The target is a bacterial ParE-like toxin domain-containing protein.

Target sequence: MKLVFTEKFKKDYKKLSPAIQRQTDKKLKFFAEKPFHTSFRIKKMQSKVGIYEASINMQYRFLFQIDGSTCILLRIGKHNILEK

Starting nanobody, numbered sequentially along the chain: QVQLQESGGGLVQAGGSLRLSCAASGRIDSTYEMGWFRKAPGKEREFVAAIVLSDGTTYYADSVKGRFAFSRDNAKNTVYLQMNSLKPEDTAVYYCVAERFPSPSSSSNEFYFYWGQGTQVTVSS

Co-folded model of the target and the binder:
Amino acid sequence: MKLVFTEKFKKDYKKLSPAIQRQTDKKLKFFAEKPFHTSFRIKKMQSKVGIYEASINMQYRFLFQIDGSTCILLRIGKHNILEK
Amino acid sequence: QVQLQESGGGLVQAGGSLRLSCAASGRIDSTYEMGWFRKAPGKEREFVAAIVLSDGTTYYADSVKGRFAFSRDNAKNTVYLQMNSLKPEDTAVYYCVAERFPSPSSSSNEFYFYWGQGTQVTVSS
Repeated sequence: MKLVFTEKFKKDYKKLSPAIQRQTDKKLKFFAEKPFHTSFRIKKMQSKVGIYEASINMQYRFLFQIDGSTCILLRIGKHNILEK
Repeated sequence: QVQLQESGGGLVQAGGSLRLSCAASGRIDSTYEMGWFRKAPGKEREFVAAIVLSDGTTYYADSVKGRFAFSRDNAKNTVYLQMNSLKPEDTAVYYCVAERFPSPSSSSNEFYFYWGQGTQVTVSS
């Protein structure tokens, strides 16, 4: 699966600490190889059609959409990142 | 398999301190994070704190930052949560958790996320 990084995702990523960025890089590499693996704890967002949430670690999550064979990375942050 | 046993909960007055312990049995190595979640009546379970075992990085929920401190005893396969300046809103059942990070070479039927049974913390005003 190809990953596409939005400008909003890139801005979110830059705000993360170096340690969280390292975890993010590791998890996204694994996600590209095995999307929807149970360790990601994937959830469908109730407030937005076609948007999913996956876990980076115990606190941080990312939002994504699937468009054909492409995964579009929308946001990364702590819980409730879809607030607004 | 990993088994987690919490201890150290109890009743304490506001402003007081408690230290929670979580002893892990089974195979815990540097591919794991250890953490704490809590569940209060009428609220959803929420993240409290975690430690990355490979490099010792800790991270906290905003509501406990500066008051709670995570530590580990490598020799005893045990992690601790020191809780200072406790508030009534900290009242909850606290759960120890362990999460294993899979690699592309990881196979199959392994569990990646483990919960303890919980320990009650009650903070009275």

All structures here are models, so every effect on binding is a prediction rather than a measurement.

## Positions 35, 59 and 99

What happens if the starting design, our first template, takes G35E, Y59K and E99D? Predicted binding is sharply reduced, and no reliable pose emerges. Tyr59 had hydrogen-bonded to the target's Asn57 and Met58 backbone, while Glu99 paired with its Lys27 and Arg41. Glu35 may also crowd the target's Met58, but the effects cannot be separated.

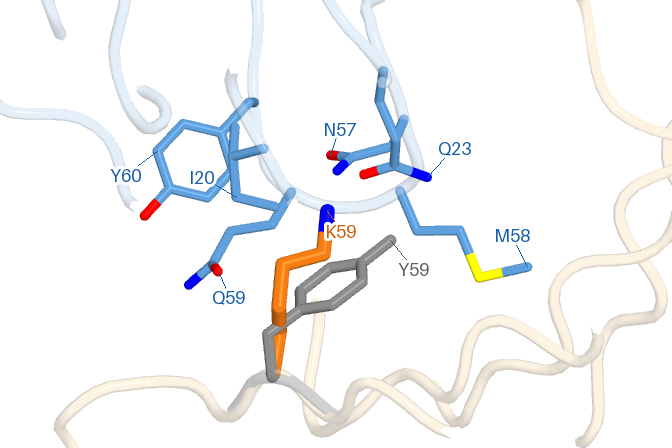
Y59K overlaid on the template's pose near target Asn57, Met58 and Gln59, with the old side chain gray, the new orange and target residues blue. In every panel, a dashed line is a polar contact in that particular model; some don't hold up in repeat predictions, and the text doesn't count them.

## Positions 103, 104 and 112

How do S103T, P104R and Y112E in CDR3 fare? Predicted binding is essentially unchanged, and the template stays. Pro104's packing on the target's Phe30 disappears, as does Tyr112's on its His37 and Ser39. The pose shifts, and new contacts may compensate, including a salt bridge from binder Glu44 to target Lys43.

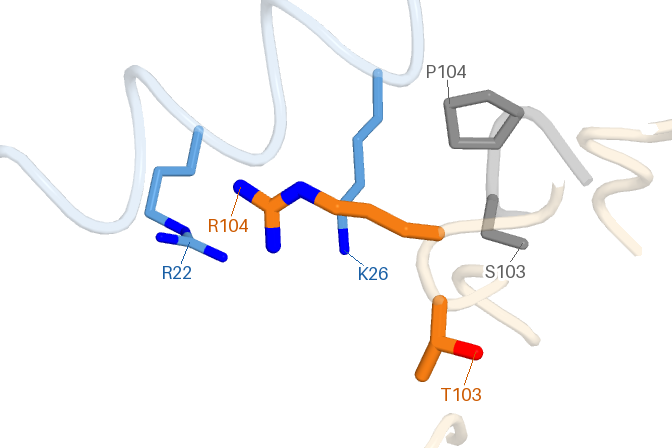
P104R and S103T near target Arg22 and Lys26, with the old binder overlaid on the new pose.

## Positions 33, 35 and 104

Do the greasy side chains of E33L, G35L and P104I suit this surface? The variant ranks far lower, with no dependable pose. Leucine cannot reproduce Glu33's hydrogen bond to the target's Gln23, and Leu35 adds bulk where glycine only grazed its Met58. Either could matter, as could losing proline's rigidity.

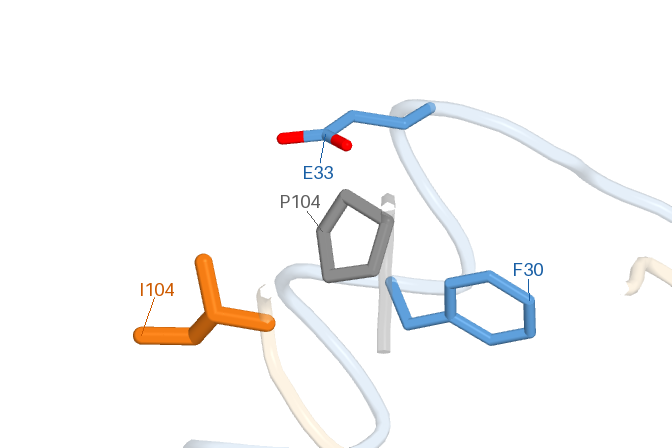
P104I overlaid on the template's pose beside target Phe30 and Glu33.

## Positions 52, 55 and 99

What about the conservative set V52I, D55E and E99D? Predicted affinity increases, and this becomes the template. In CDR2, Ile52 rests against the target's Gln23, which valine scarcely reached, and Glu55 preserves the salt bridge to its Arg22. The shorter Asp99 gives up target Lys27 but keeps Arg41. Better packing with the arginine pairings intact may explain the gain.

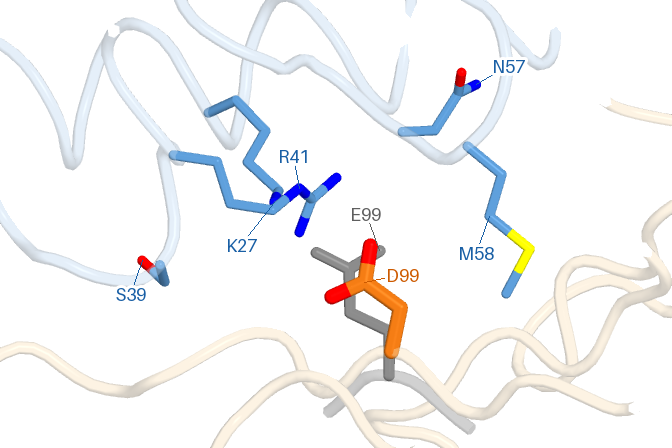
E99D with target Lys27, Ser39 and Arg41.

## Positions 33, 104 and 108

Can this template accept E33L, P104V and S108N? The calculation strongly disfavors them and finds no convincing pose. Binder residues 104 and 108 had made backbone hydrogen bonds to target Lys34 and Thr38. Leu33 again removes the polar partner of the target's Gln23, making it a suspect, though it never appears alone.

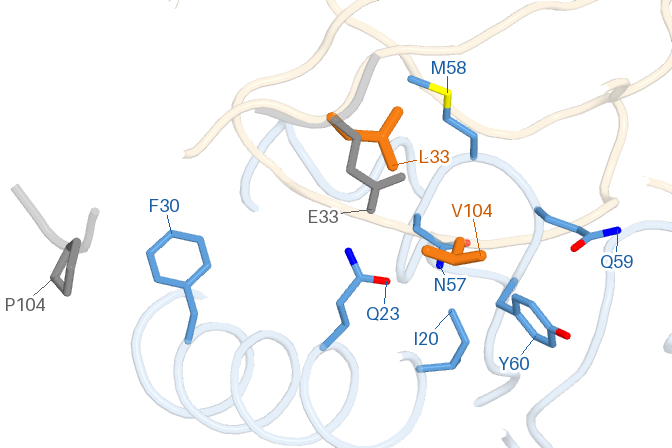
P104V and E33L overlaid on the template's pose near target Gln23 and Phe30.

## Returning to 52, 55 and 99

Where do I52V, E55D and D99L lead? To a large predicted loss, without a trustworthy pose. The first two simply restore starting residues, so this is the starting design with leucine at 99. That isolates Leu99, whose likely cost is leaving the target's Arg41 without an acidic partner.

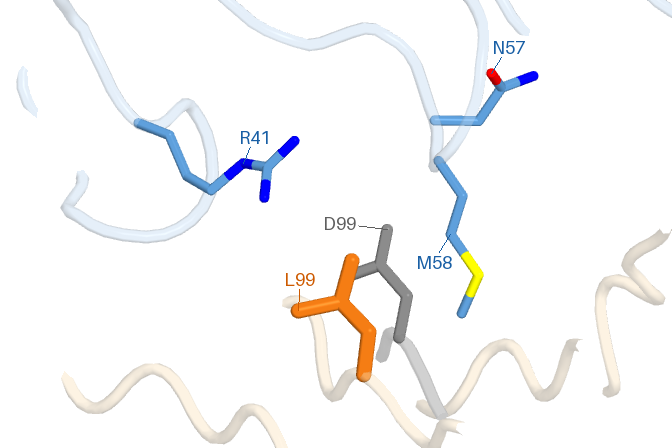
D99L beside target Arg41, Asn57 and Met58.

## Positions 33, 101 and 113

Is there room for the aromatics of E33F, F101W and F113Y? Predicted affinity decreases steeply, and the pose is uncertain. Phe101 had lain against the target's Lys26, Lys27 and Phe30, and Phe113 against its Arg41 and Met58. Larger side chains may crowd these sites, while Phe33 cannot hydrogen-bond to target Gln23.

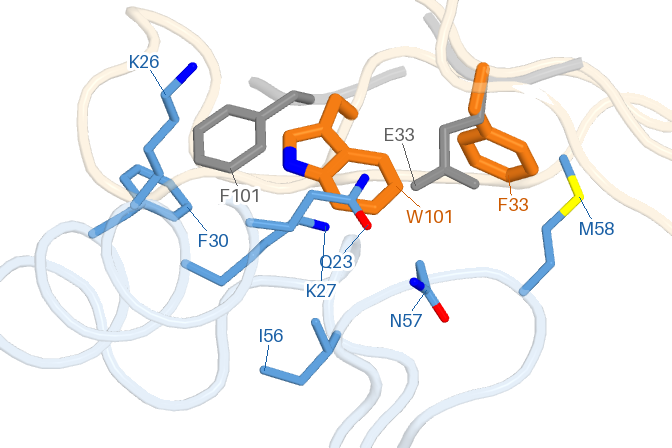
F101W and E33F overlaid on the template's pose near target Gln23, Lys26, Lys27 and Phe30.

## Positions 106, 108 and 113

What do S106D, S108N and F113M bring to CDR3? A predicted gain, so all three enter the template. Flexible Met113 covers the target's Arg41 and Met58, as phenylalanine did. Asp106 only brushes target Lys34, and residue 108 loses its backbone hydrogen bond to target Thr38. These contacts do not explain the gain.

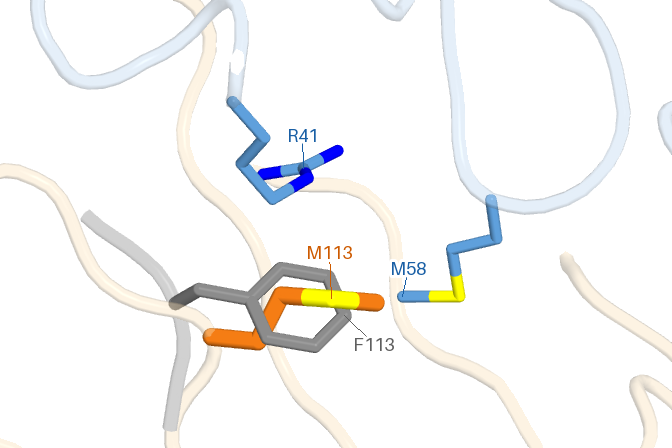
F113M against target Arg41 and Met58.

## Positions 55, 98 and 99

How does the calculation treat E55D, A98K and D99L? It ranks them far lower and gives no credible pose. Leu99 again forfeits the salt bridge to the target's Arg41. Lys98 may add to the cost by placing a long, positive side chain where alanine just skimmed target Met58.

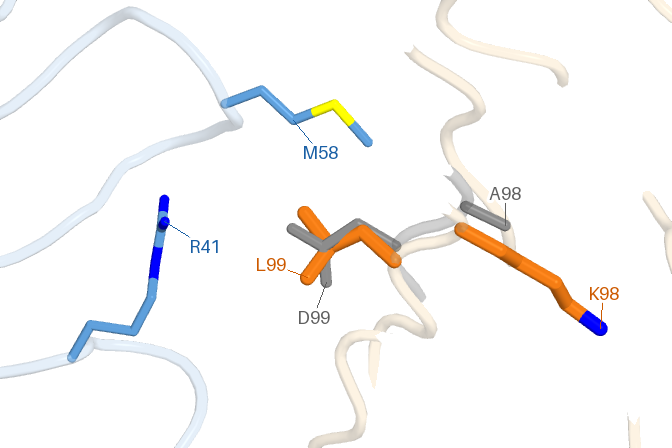
D99L and A98K near target Arg41 and Met58.

## Positions 55, 59 and 102

And E55D, Y59F and P102L together? Predicted binding is greatly reduced, leaving no reliable pose. Phe59 lacks the hydroxyl available for bonding to the target's Asn57 and Met58, and Leu102 replaces a rigid ring nestled against its Phe30, His37 and Ser39. Asp55 was tolerated in the starting design, so suspicion falls more on the other two.

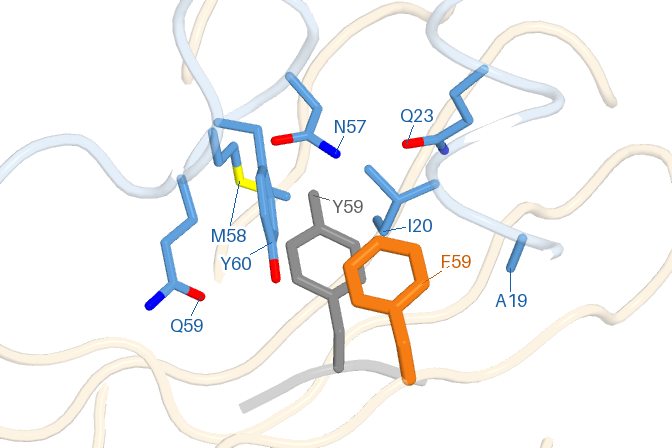
Y59F near target Ile20, Asn57, Met58 and Gln59.

## Positions 33, 34 and 52

What follows from E33D, M34S and I52F? A heavy predicted loss, with the pose unresolved. In this template, Glu33 contacts the target's Asn57 and Met58, and Ile52 its Gln23. Phenylalanine may be too bulky there. Met34 hardly meets the target but usually supports a nanobody's core, which serine could loosen.

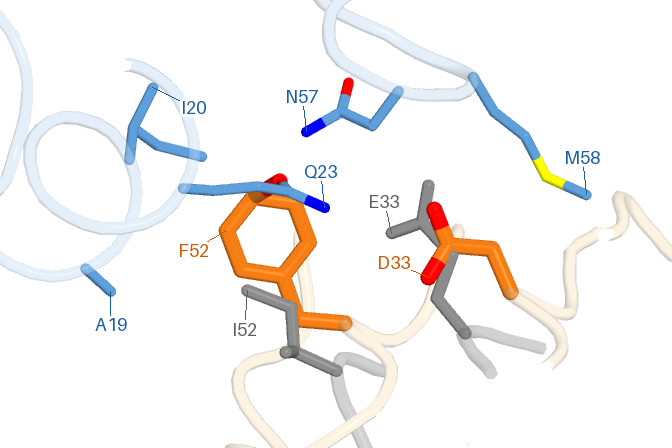
I52F and E33D near target Gln23, Asn57 and Met58.

## Positions 99, 101 and 106

Does the interface accommodate D99R, F101Y and D106Y? This variant is strongly disfavored by the calculation and has no dependable pose. Arg99 puts a positive charge where aspartate paired with the target's Arg41, so repulsion is a plausible cause. The tyrosines, replacing residues near target Lys27 and Lys34, cannot be judged separately.

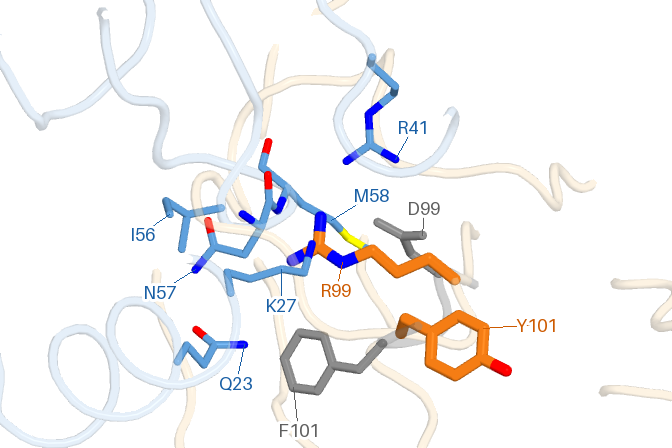
F101Y and D99R overlaid on the template's pose near target Lys27 and Arg41.

## Positions 101, 102 and 104

What if CDR3 takes F101L, P102Q and P104K? Predicted affinity decreases. Residue 101 moves from the target's Lys27 to its Asn57, Gln102 abandons proline's seat on its Phe30, His37 and Ser39, and Lys104 makes no lasting contact. Binder Tyr60 also loses its backbone hydrogen bond to target Gln59. Removing both prolines may leave the loop too flexible.

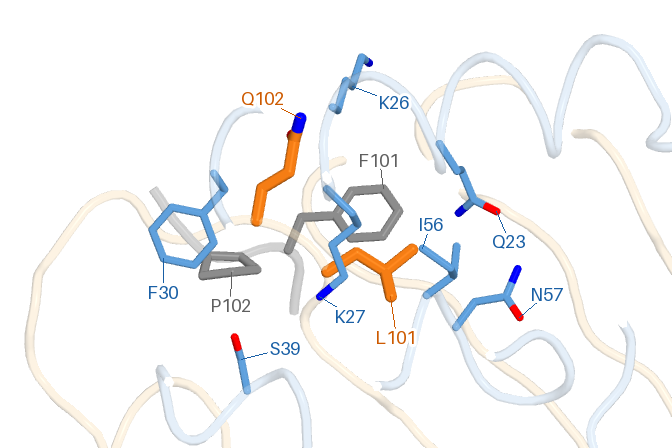
F101L and P102Q near target Lys27, Phe30, Ser39 and Asn57.

## Positions 33, 50 and 101

How do E33T, A50W and F101Y compare with the template? They rank much lower, without a convincing pose. Ala50 sat just within reach of the target's Met58, where tryptophan may not fit. Thr33 also lacks the charge and length of the glutamate that hydrogen-bonded to that residue's backbone.

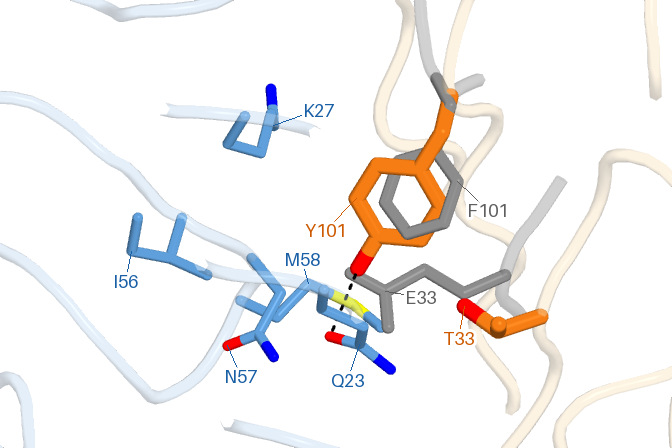
F101Y and E33T near target Gln23, Lys27, Asn57 and Met58.

## Positions 50, 57 and 111

What is the effect of A50Q, T57G and F111V? Predicted binding is reduced. Gln50 gains hydrogen bonds to the target's Asn57 and Met58 backbone, but binder Tyr59 loses those same bonds. Meanwhile, Gly57 lets go of target Ala19, and Val111 of target His37 and Ser39. Apparently, hydrogen bonds are merely traded while packing is lost.

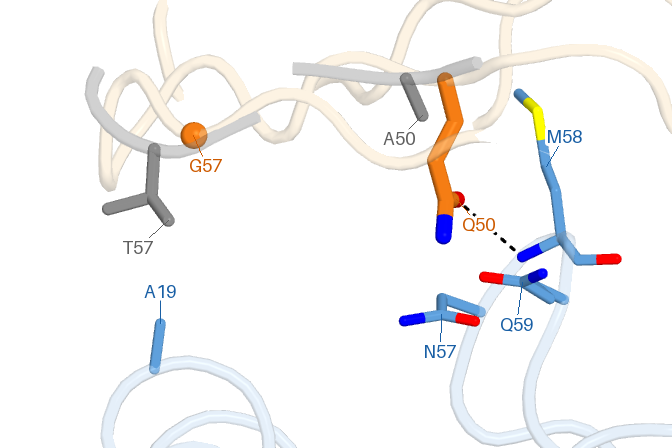
A50Q and T57G near target Ala19, Asn57 and Met58.

## Positions 33, 59 and 101

What comes of the smaller side chains in E33D, Y59I and F101S? Predicted binding is improved, and the variant becomes the template. Asp33 hydrogen-bonds to the target's Gln23 instead of its Met58 backbone, and Glu55 now also packs against its Arg22. Yet Ile59 sheds tyrosine's hydrogen bonds, and Ser101 only grazes target Lys27, so the contacts explain little. Evidently Tyr59 is replaceable, and E33D can belong to a gain or a loss depending on its companions.

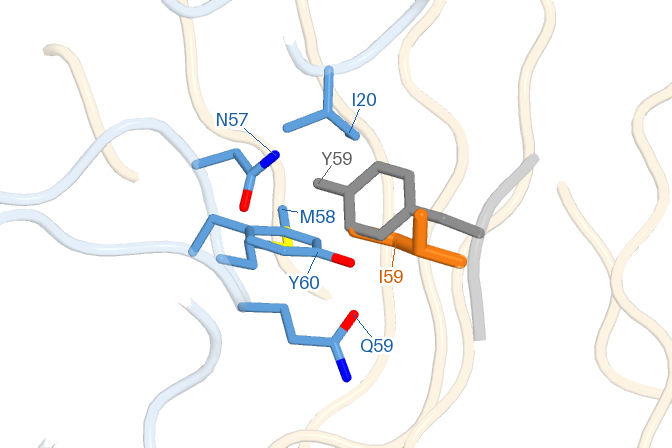
Y59I beside target Ile20, Asn57, Met58 and Gln59.

## What the predictions favor

That variant is the best overall, ranking far above the start with a confidently modeled interface. It carries E33D, V52I, D55E, Y59I, E99D, F101S, S106D, S108N and F113M.

Final sequence: QVQLQESGGGLVQAGGSLRLSCAASGRIDSTYDMGWFRKAPGKEREFVAAIILSEGTTIYADSVKGRFAFSRDNAKNTVYLQMNSLKPEDTAVYYCVADRSPSPSDSNNEFYMYWGQGTQVTVSS

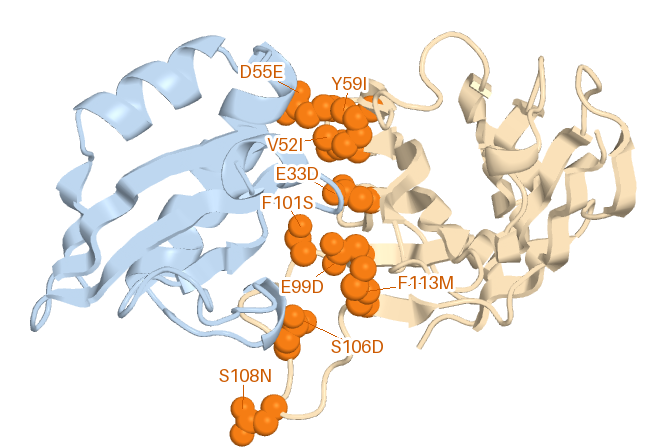
The final complex, with the target pale blue, the binder pale orange and side chains that differ from the start as orange spheres.

The predictions favor acidic partners for this target's basic residues: binder Asp99 for Arg41, Glu55 for Arg22 and Asp62 for Lys78. The target's Gln23 is met by a hydrogen-bonding acid at binder position 33 and a medium-sized aliphatic side chain at 52.

Packing supplies much of the rest. Binder Phe37, Phe47 and Val97 gather around target Met58, though they were never varied. Pro102 rests on the target's Phe30, His37 and Ser39, Thr57 on its Ala19, and Met113 on its Arg41. Positions 59 and 101 need not be aromatic, at least when changed together with E33D.

The clearest thing to avoid is losing the acid at 99. On weaker evidence, since the substitutions came in groups, the predictions also disfavor nonacidic residues at 33, replacing Pro102, and added bulk at 35, 50 or 98 beside the target's Met58.